# Mutating a nanobody against PTS galactitol transporter subunit IIB

The target was PTS galactitol transporter subunit IIB from Candidatus Bathyarchaeota archaeon.

Target sequence: MRKNILVACGTAIATATIVAGKLKEFLKNHNIDANVIQCRFTEIDYYVKTLGRVDLIVTTAGFPERRDIPIVNGVPFISGIGREALEKKILEILKSH

Starting nanobody, numbered sequentially along the chain: QVQLVESGGGLVQAGDSLRLSCAASGRTDNYIFDGWFRQALGKEREFVAVILSSDGRTYYTDSVKGRFTISRDNAKNTVYLQMNSLKPEDTAVYYCARVTMGIDEDGDFYLDPTYWGQGTQVTVSS

Folding the sequences together gives this model.
């Protein structure tokens, strides 16, 4: 099933762009078919409604957890620190759904 | 502390090229990326291009993809923005920035502080 992933930011559009690029490369390397959509935090509910299903939200800053959609912090894609742990967590989330 | 000085701005015609330089001086520990940002009159500052310190990958805002190229010369501690096929909508003050990453007292990562240059004006006439 094709996955829908949001890369969400507050005002840090540059960091969301970096994270989206790294995430797309990672997904391609693992043969995961996904839409990666950049948005702002205020647009998340719009995309959940419009797409019908969002499988993962990757943030570029702290963000309160949601009960309906997994959220991970994508900063390790920028820094390189903790990147393997983030990638493993993303795979676990996407495989279980 | 890091000091950033931009140069290379000016008045050019649509279709022309310019190359901006951002010379960094001082200590540059733990920075995550360098970038170019711009602010047109009456608008908010927007990201233009970034280059990661970790792997040298580059990222661009959509309106400049294929026309602008960010690069870094580590020996000169200088970041460049090659701007080709300039358009009037590229008119802005261009700022270079260096972004660092910190760890707060709870061990969470954050992207701060940002060091900014003073800016260089680029004006593209039609």
């Amino acid at each position: 099933m094709r996955k829908n992933i949001l890369v969400a930011c507050g005002t840090a559009i540059a960091t969301a762009t970096i994270v989206a690029g790294k995430l797309k490369e990672f997904l391609k390397n693992h043969n995961i078919d996904a839409n990666v959509i950049q948005c702002r935090f205020t647009e998340i509910d719009y995309y959940v409604k419009t797409l019908g299903r969002v499988d993962l939200i990757v943030t570029t800053a702290g963000f309160p957890e949601r009960r309906d959609i997994p959220i991970v912090n994508g900063v390790p894609f920028i820094s390189g620190i903790g990147r393997e742990a983030l990638e493993k967590k993303i795979l676990e989330i996407l495989k279980s759904h | 502390q890091v000091q950033l000085v931009e140069s290379g701005g000016g008045l050019v015609q649509a279709g022309d090229s310019l190359r901006l330089s951002c010379a960094a001086s001082g200590r540059t520990d733990n920075y995550i990326f360098d970038g170019w940002f711009r602010q047109a009159l009456g608008k908010e500052r927007e990201f233009v291009a970034v280059i990661l310190s970790s792997d040298g990958r580059t990222y661009y805002t959509d309106s400049v993809k294929g026309r602008f190229t960010i690069s870094r010369d580590n020996a000169k501690n200088t970041v460049y923005l090659q701007m080709n096929s300039l358009k009037p909508e590229d008119t802005a003050v261009y700022y270079c920035a260096r972004v660092t990453m910190g760890i707060d007292e709870d061990g969470d990562f954050y992207l701060d502080p940002t060091y900014w240059g003073q800016g260089t004006q680029v004006t593209v006439s039609s």

All structures and outcomes here were computed, and none was confirmed by experiment.

## D55H

The first mutant changed Asp55 in the binder's CDR2, which formed a salt bridge with target Lys22. The predicted effect on binding was a large impairment.

The model could no longer place the binder with confidence. Histidine is mostly uncharged at neutral pH, so it probably could not replace a carboxylate opposite lysine. The starting design remained the baseline.

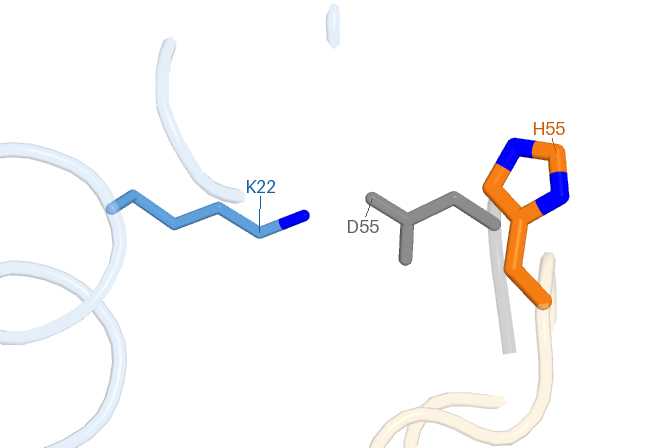
D55H beside target Lys22, with the old side chain gray, the new one orange and target residues blue. These views use one predicted model apiece and draw its polar contacts as dashes; the text counts only contacts that most of the models share.

## I32L + L52Q

Binder Ile32 in CDR1 packed against target Ile78 and Ser79, and Leu52 in CDR2 against target Ile18. According to the model, the pair likely weakened binding greatly.

No reliable pose emerged. Glutamine put a polar amide against a hydrocarbon surface, while leucine moved the branch point at 32. Either could have spoiled the fit.

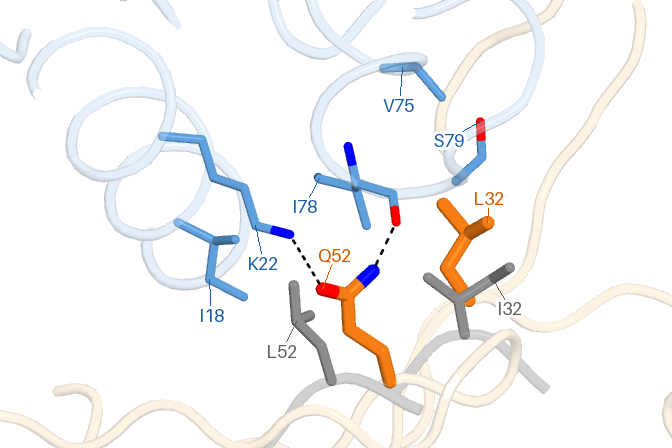
I32L + L52Q with target Ile18, Lys22, Val75, Ile78 and Ser79.

## F33L + L52F

Binder Phe33 in CDR1 lay against target Thr15 and Ile18, sharing the latter with Leu52. Relative to the baseline, this mutant was predicted to be a much poorer binder.

Its placement was uncertain. The swap preserved overall composition, which suggests that shape around Ile18 mattered beyond hydrophobicity.

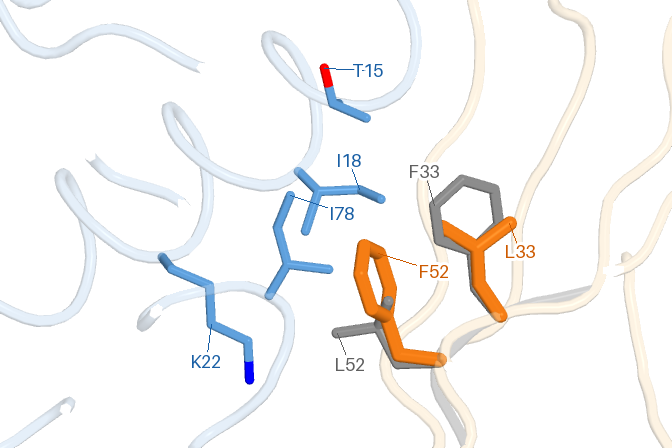
F33L + L52F overlaid on the baseline pose, with target Thr15, Ile18, Lys22 and Ile78.

## Y59W

Binder Tyr59 in CDR2 covered Thr17, Ile18 and Gly21 on a target helix. Tryptophan here was a probable impairment.

The model settled on no convincing arrangement. Glycine leaves a flat patch on a helix that can seat a ring, but the larger indole may not have fitted between its neighbours.

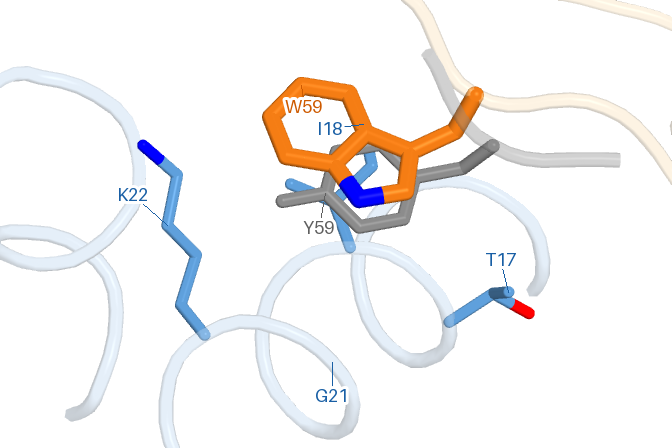
Y59W with target Thr17, Ile18, Gly21 and Lys22.

## Y59R + L111D

This mutant replaced the same tyrosine along with Leu111 in CDR3, which rested on target Thr15. The model indicated that binding likely fell sharply.

No trustworthy complex resulted. Both mutations put charges at packing positions, where shedding water would probably be costly.

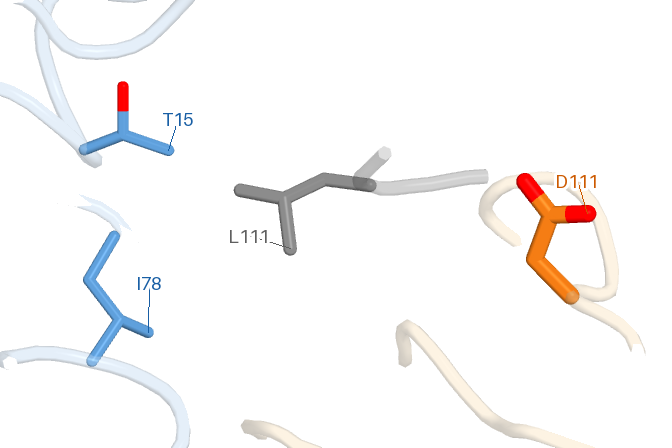
L111D overlaid on the baseline pose, with target Thr15 and Ile78.

## D55E + Y59E

Binder Asp55 paired with target Lys22, and Tyr59 lay along the same helix. Two glutamates made a far poorer predicted binder than the baseline.

The pose was unresolved. D55E kept its charge, so losing the ring at 59 was the likelier cause, though the longer acid could also have contributed.

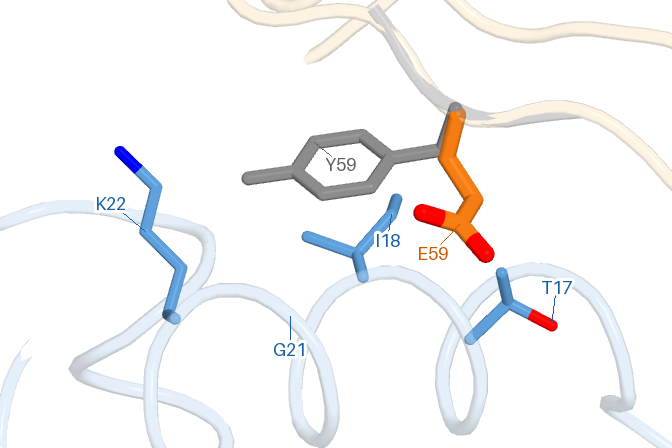
Y59E overlaid on the baseline pose, with target Thr17, Ile18, Gly21 and Lys22.

## F33G + D55E

Here the binder's Lys22 partner was lengthened again, and the ring touching target Thr15 and Ile18 was removed. The computed result was a severe impairment.

The binder had no dependable position. Glycine would leave a cavity and loosen CDR1, but the effect of D55E again could not be separated.

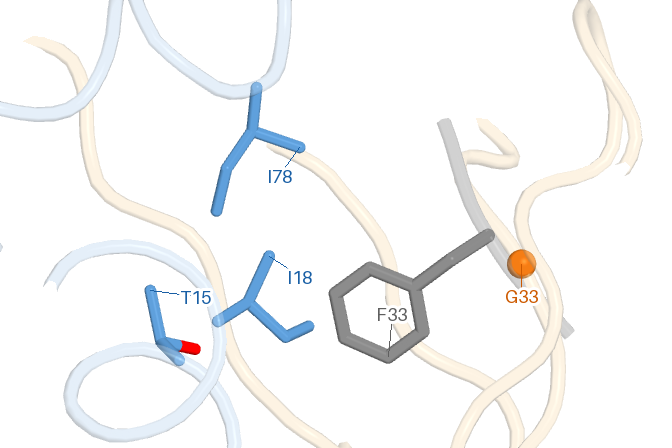
F33G with target Thr15, Ile18 and Ile78.

## I32Y

Binder Ile32, next to target Ile78 and Ser79, was now changed alone. By the model's account, tyrosine likely diminished binding greatly.

No clear binding mode remained. A long, rigid ring may have been too bulky for this spot.

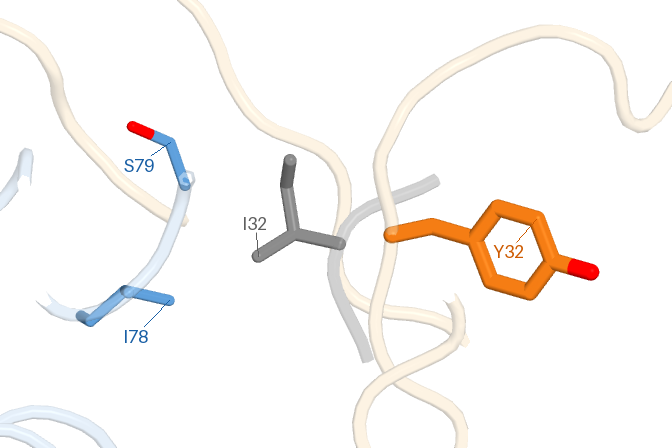
I32Y overlaid on the baseline pose, with target Ile78 and Ser79.

## F33W

This mutation enlarged the binder ring that met target Thr15 and Ile18. The mutant was predicted to bind far less well than the baseline.

Docking was again uncertain. The site plausibly suited a six-membered ring but lacked the width for indole.

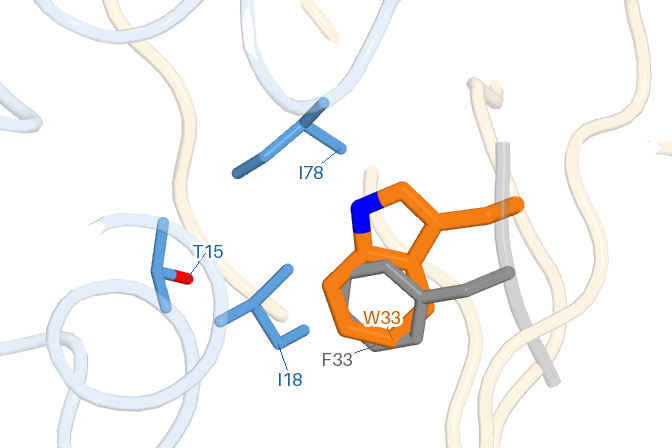
F33W with target Thr15, Ile18 and Ile78.

## R57E

Binder Arg57 in CDR2 formed a salt bridge with target Glu25. Reversing its charge was a probable improvement.

Glu57 switched partners, joining Asp55 at target Lys22, although it also lay near the like charge of Glu25. The new pairing, perhaps with relief of repulsion between arginine and lysine, apparently outweighed that cost. R57E entered the baseline.

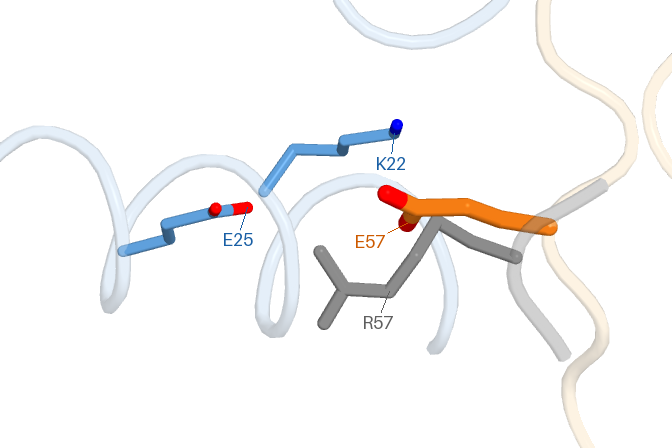
R57E with target Lys22 and Glu25.

## F33Y + F109P

In the new baseline, binder Phe33 touched target Thr15, Ile18 and Ile78. Phe109 in CDR3 packed on target Val75 and Pro76 and made a backbone hydrogen bond to Asn73. The model suggested that the pair likely enhanced binding.

Tyr33 kept Ile18, left Ile78 and gained a hydrogen bond to Thr15. Pro109 preserved its predecessor's contacts, while binder Met101 lost target Val75 and Ser79. The added hydroxyl or a stiffer CDR3 could explain the gain. Both mutations were carried forward.

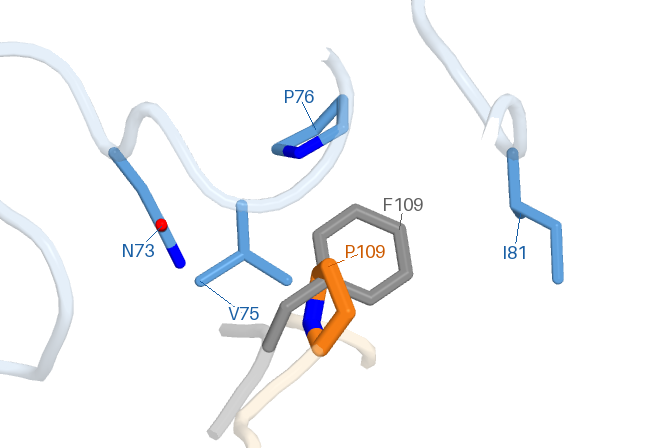
F109P with target Asn73, Val75, Pro76 and Ile81.

## D108S + P109V

Binder Asp108 in CDR3 only grazed target Asn73, while Pro109 held the backbone bond to it and packed on Val75 and Pro76. Relative to the baseline, the mutant was a poorer predicted binder.

Ser108 made no lasting contact. Val109 kept the bond and Val75 but lost Pro76. Reduced packing or a looser loop may have been responsible, and neither mutation was kept.

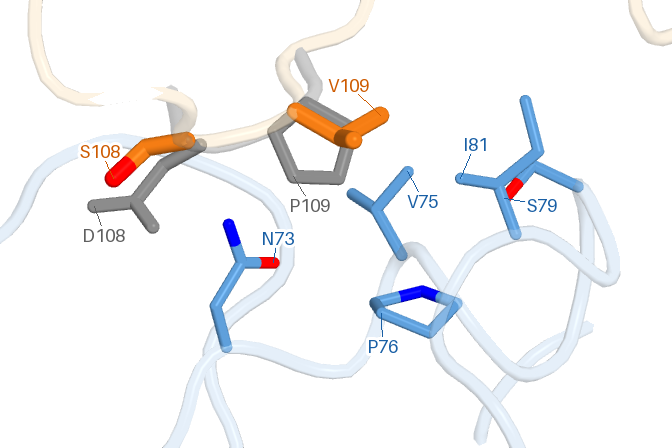
D108S + P109V with target Asn73, Val75, Pro76, Ser79 and Ile81.

## M101L + I103Y

In CDR3, binder Met101 packed on target Ile81, and Ile103 had no consistent contact. The modelled outcome was a large improvement.

Leu101 packed on target Ser79, and Tyr103 brushed Ile81. Elsewhere, binder Tyr33 gained target Ala14, Asp108 gained Gly62, and Pro109 added packing on Asn73. These scattered gains suggested that the loop had seated better as a whole. Both mutations joined the baseline.

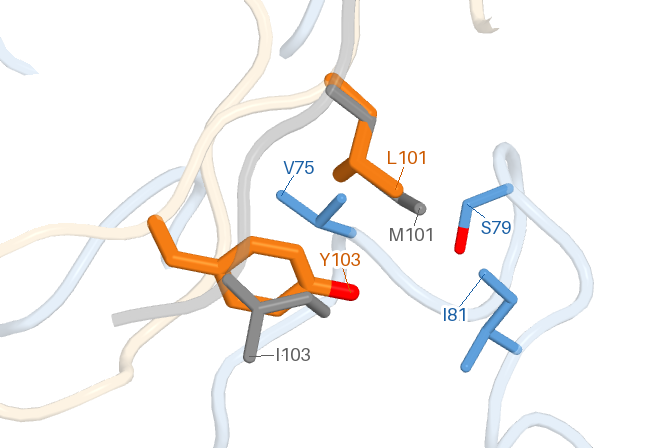
M101L + I103Y with target Val75, Ser79 and Ile81.

## Y33F + Y59D

Binder Tyr33 packed on target Ala14 and Ile18 and hydrogen-bonded to Thr15, while Tyr59 covered Thr17 and Ile18. In the model, this pair likely reduced binding drastically.

The complex became ill-defined. Phenylalanine at 33 had supported a pose earlier, so suspicion fell more on Asp59, although the lost hydroxyl may have added to the damage.

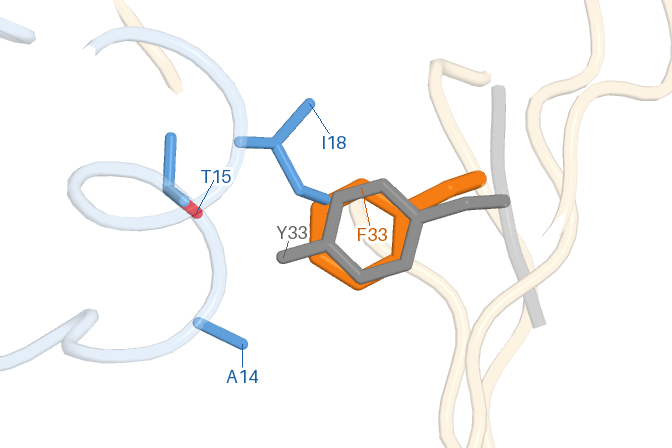
Y33F with target Ala14, Thr15 and Ile18.

## Y33M

Binder Tyr33, with its contacts to target Ala14, Thr15 and Ile18, was next replaced alone. Methionine made a much poorer predicted binder than the baseline.

Met33 retained only Ile18. Binder Tyr59 also lost target Thr17, Asp108 lost Gly62, and Tyr110 lost Ala61. A flexible chain without the hydroxyl apparently could not brace the wider interface.

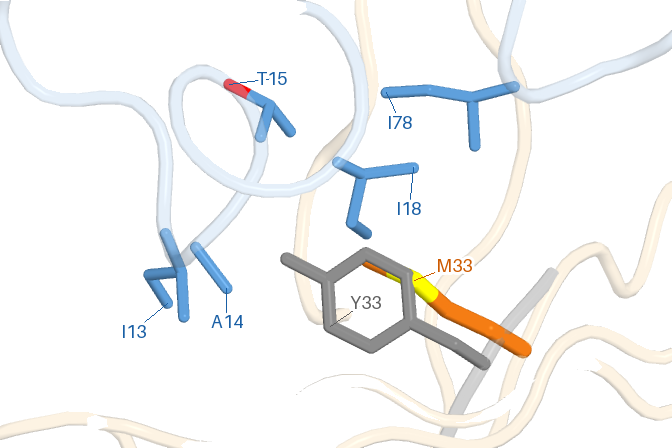
Y33M with target Ile13, Ala14, Thr15, Ile18 and Ile78.

## Y33R + L101F

This mutant changed that same tyrosine and binder Leu101, which sat against target Ser79. A major impairment was predicted.

No credible pose was found. Arginine would bring charge beside target Ile18, and phenylalanine might crowd Ser79, but their shares were unknown.

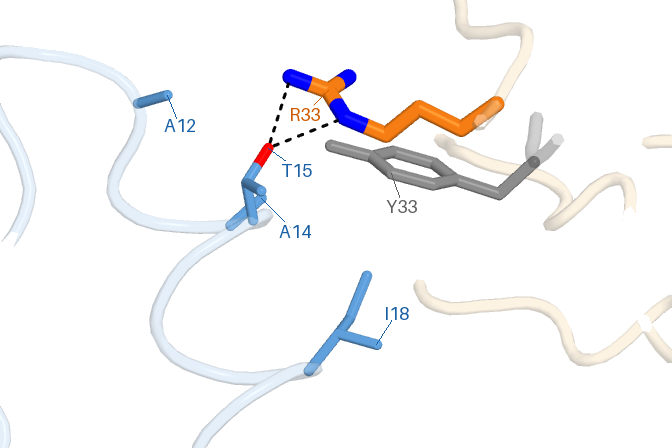
Y33R with target Ala12, Ala14, Thr15 and Ile18.

## Y59E + P109S

Binder Tyr59 packed on target Thr17 and Ile18, and Pro109 on Asn73 and Val75. The model indicated that the two mutations likely weakened binding greatly.

Glu59 kept only Thr17, and Ser109 only the backbone bond to Asn73. Binder contacts with target Ala14, Ala61 and Gly62 also vanished. The backbone bond evidently could not compensate for lost nonpolar packing at two sites.

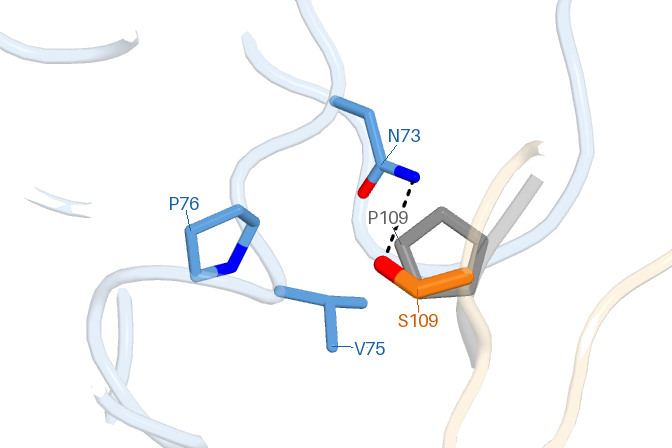
P109S with target Asn73, Val75 and Pro76.

## Y103F

Binder Tyr103 made only glancing contact with target Ile81. Without its hydroxyl, the mutant was predicted to be a far poorer binder than the baseline.

Phe103 had no persistent contact. Binder Pro109 regained target Pro76, but Tyr59 lost Thr17, Asp108 lost Gly62, and Leu111 lost Ile78. The direct contact was too slight to explain such a drop, so the hydroxyl may have helped shape CDR3.

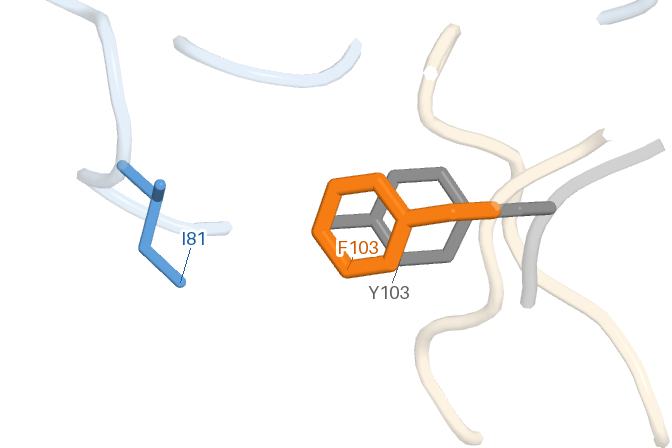
Y103F with target Ile81.

## D104Y + Y110D

In CDR3, binder Asp104 skimmed target Gly62, and Tyr110 packed on Ala61 in the same target loop. The exchange was a probable large impairment.

Tyr104 packed on Gly62 and hydrogen-bonded to its backbone, but binder Asp108 lost that residue, and Asp110 merely grazed Thr60, Ala61 and Val75. The new bond apparently did not repay the lost packing.

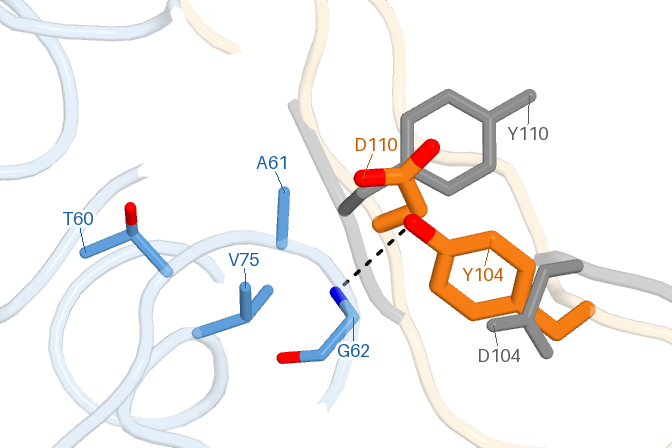
D104Y + Y110D with target Thr60, Ala61, Gly62 and Val75.

## The final design

The best design was the baseline reached with M101L + I103Y, which also carried R57E and F33Y + F109P. It had a confidently modelled interface and was predicted to bind far better than the start.

Final sequence: QVQLVESGGGLVQAGDSLRLSCAASGRTDNYIYDGWFRQALGKEREFVAVILSSDGETYYTDSVKGRFTISRDNAKNTVYLQMNSLKPEDTAVYYCARVTLGYDEDGDPYLDPTYWGQGTQVTVSS

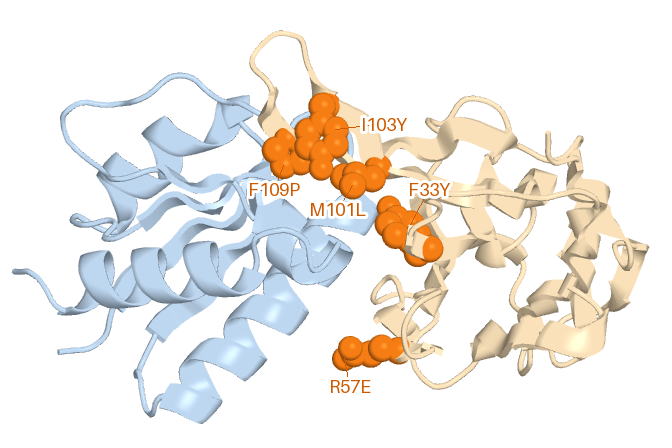
The final complex, with the target pale blue, the binder pale orange and side chains differing from the start as orange spheres.

## What this target wants from a binder

The predictions favored close, mostly nonpolar packing on the target helix bearing Ala14, Thr15, Thr17 and Ile18. Binder Tyr33 supplied a ring and a hydrogen bond to Thr15, and tyrosine was also preferred at 59. Phe37, Phe47, Val50, Leu52 and Leu111 completed this surface. Further along the helix, target Lys22 favored acidic partners, Asp55 and Glu57, even with Glu25 nearby.

Around target Asn73, Val75 and Ser79, the predictions favored a CDR3 with leucine at 101 and proline at 109, though neither was tested alone. Tyr110 and Asp108 met target Ala61 and Gly62, and Tyr103 needed its hydroxyl despite scant direct contact.

The predictions argued against tryptophan at 33 or 59, methionine at 33, tyrosine at 32 and histidine at 55. Mutants that put charges at packing positions 33, 59, 110 or 111 also fared poorly, although each carried a second mutation.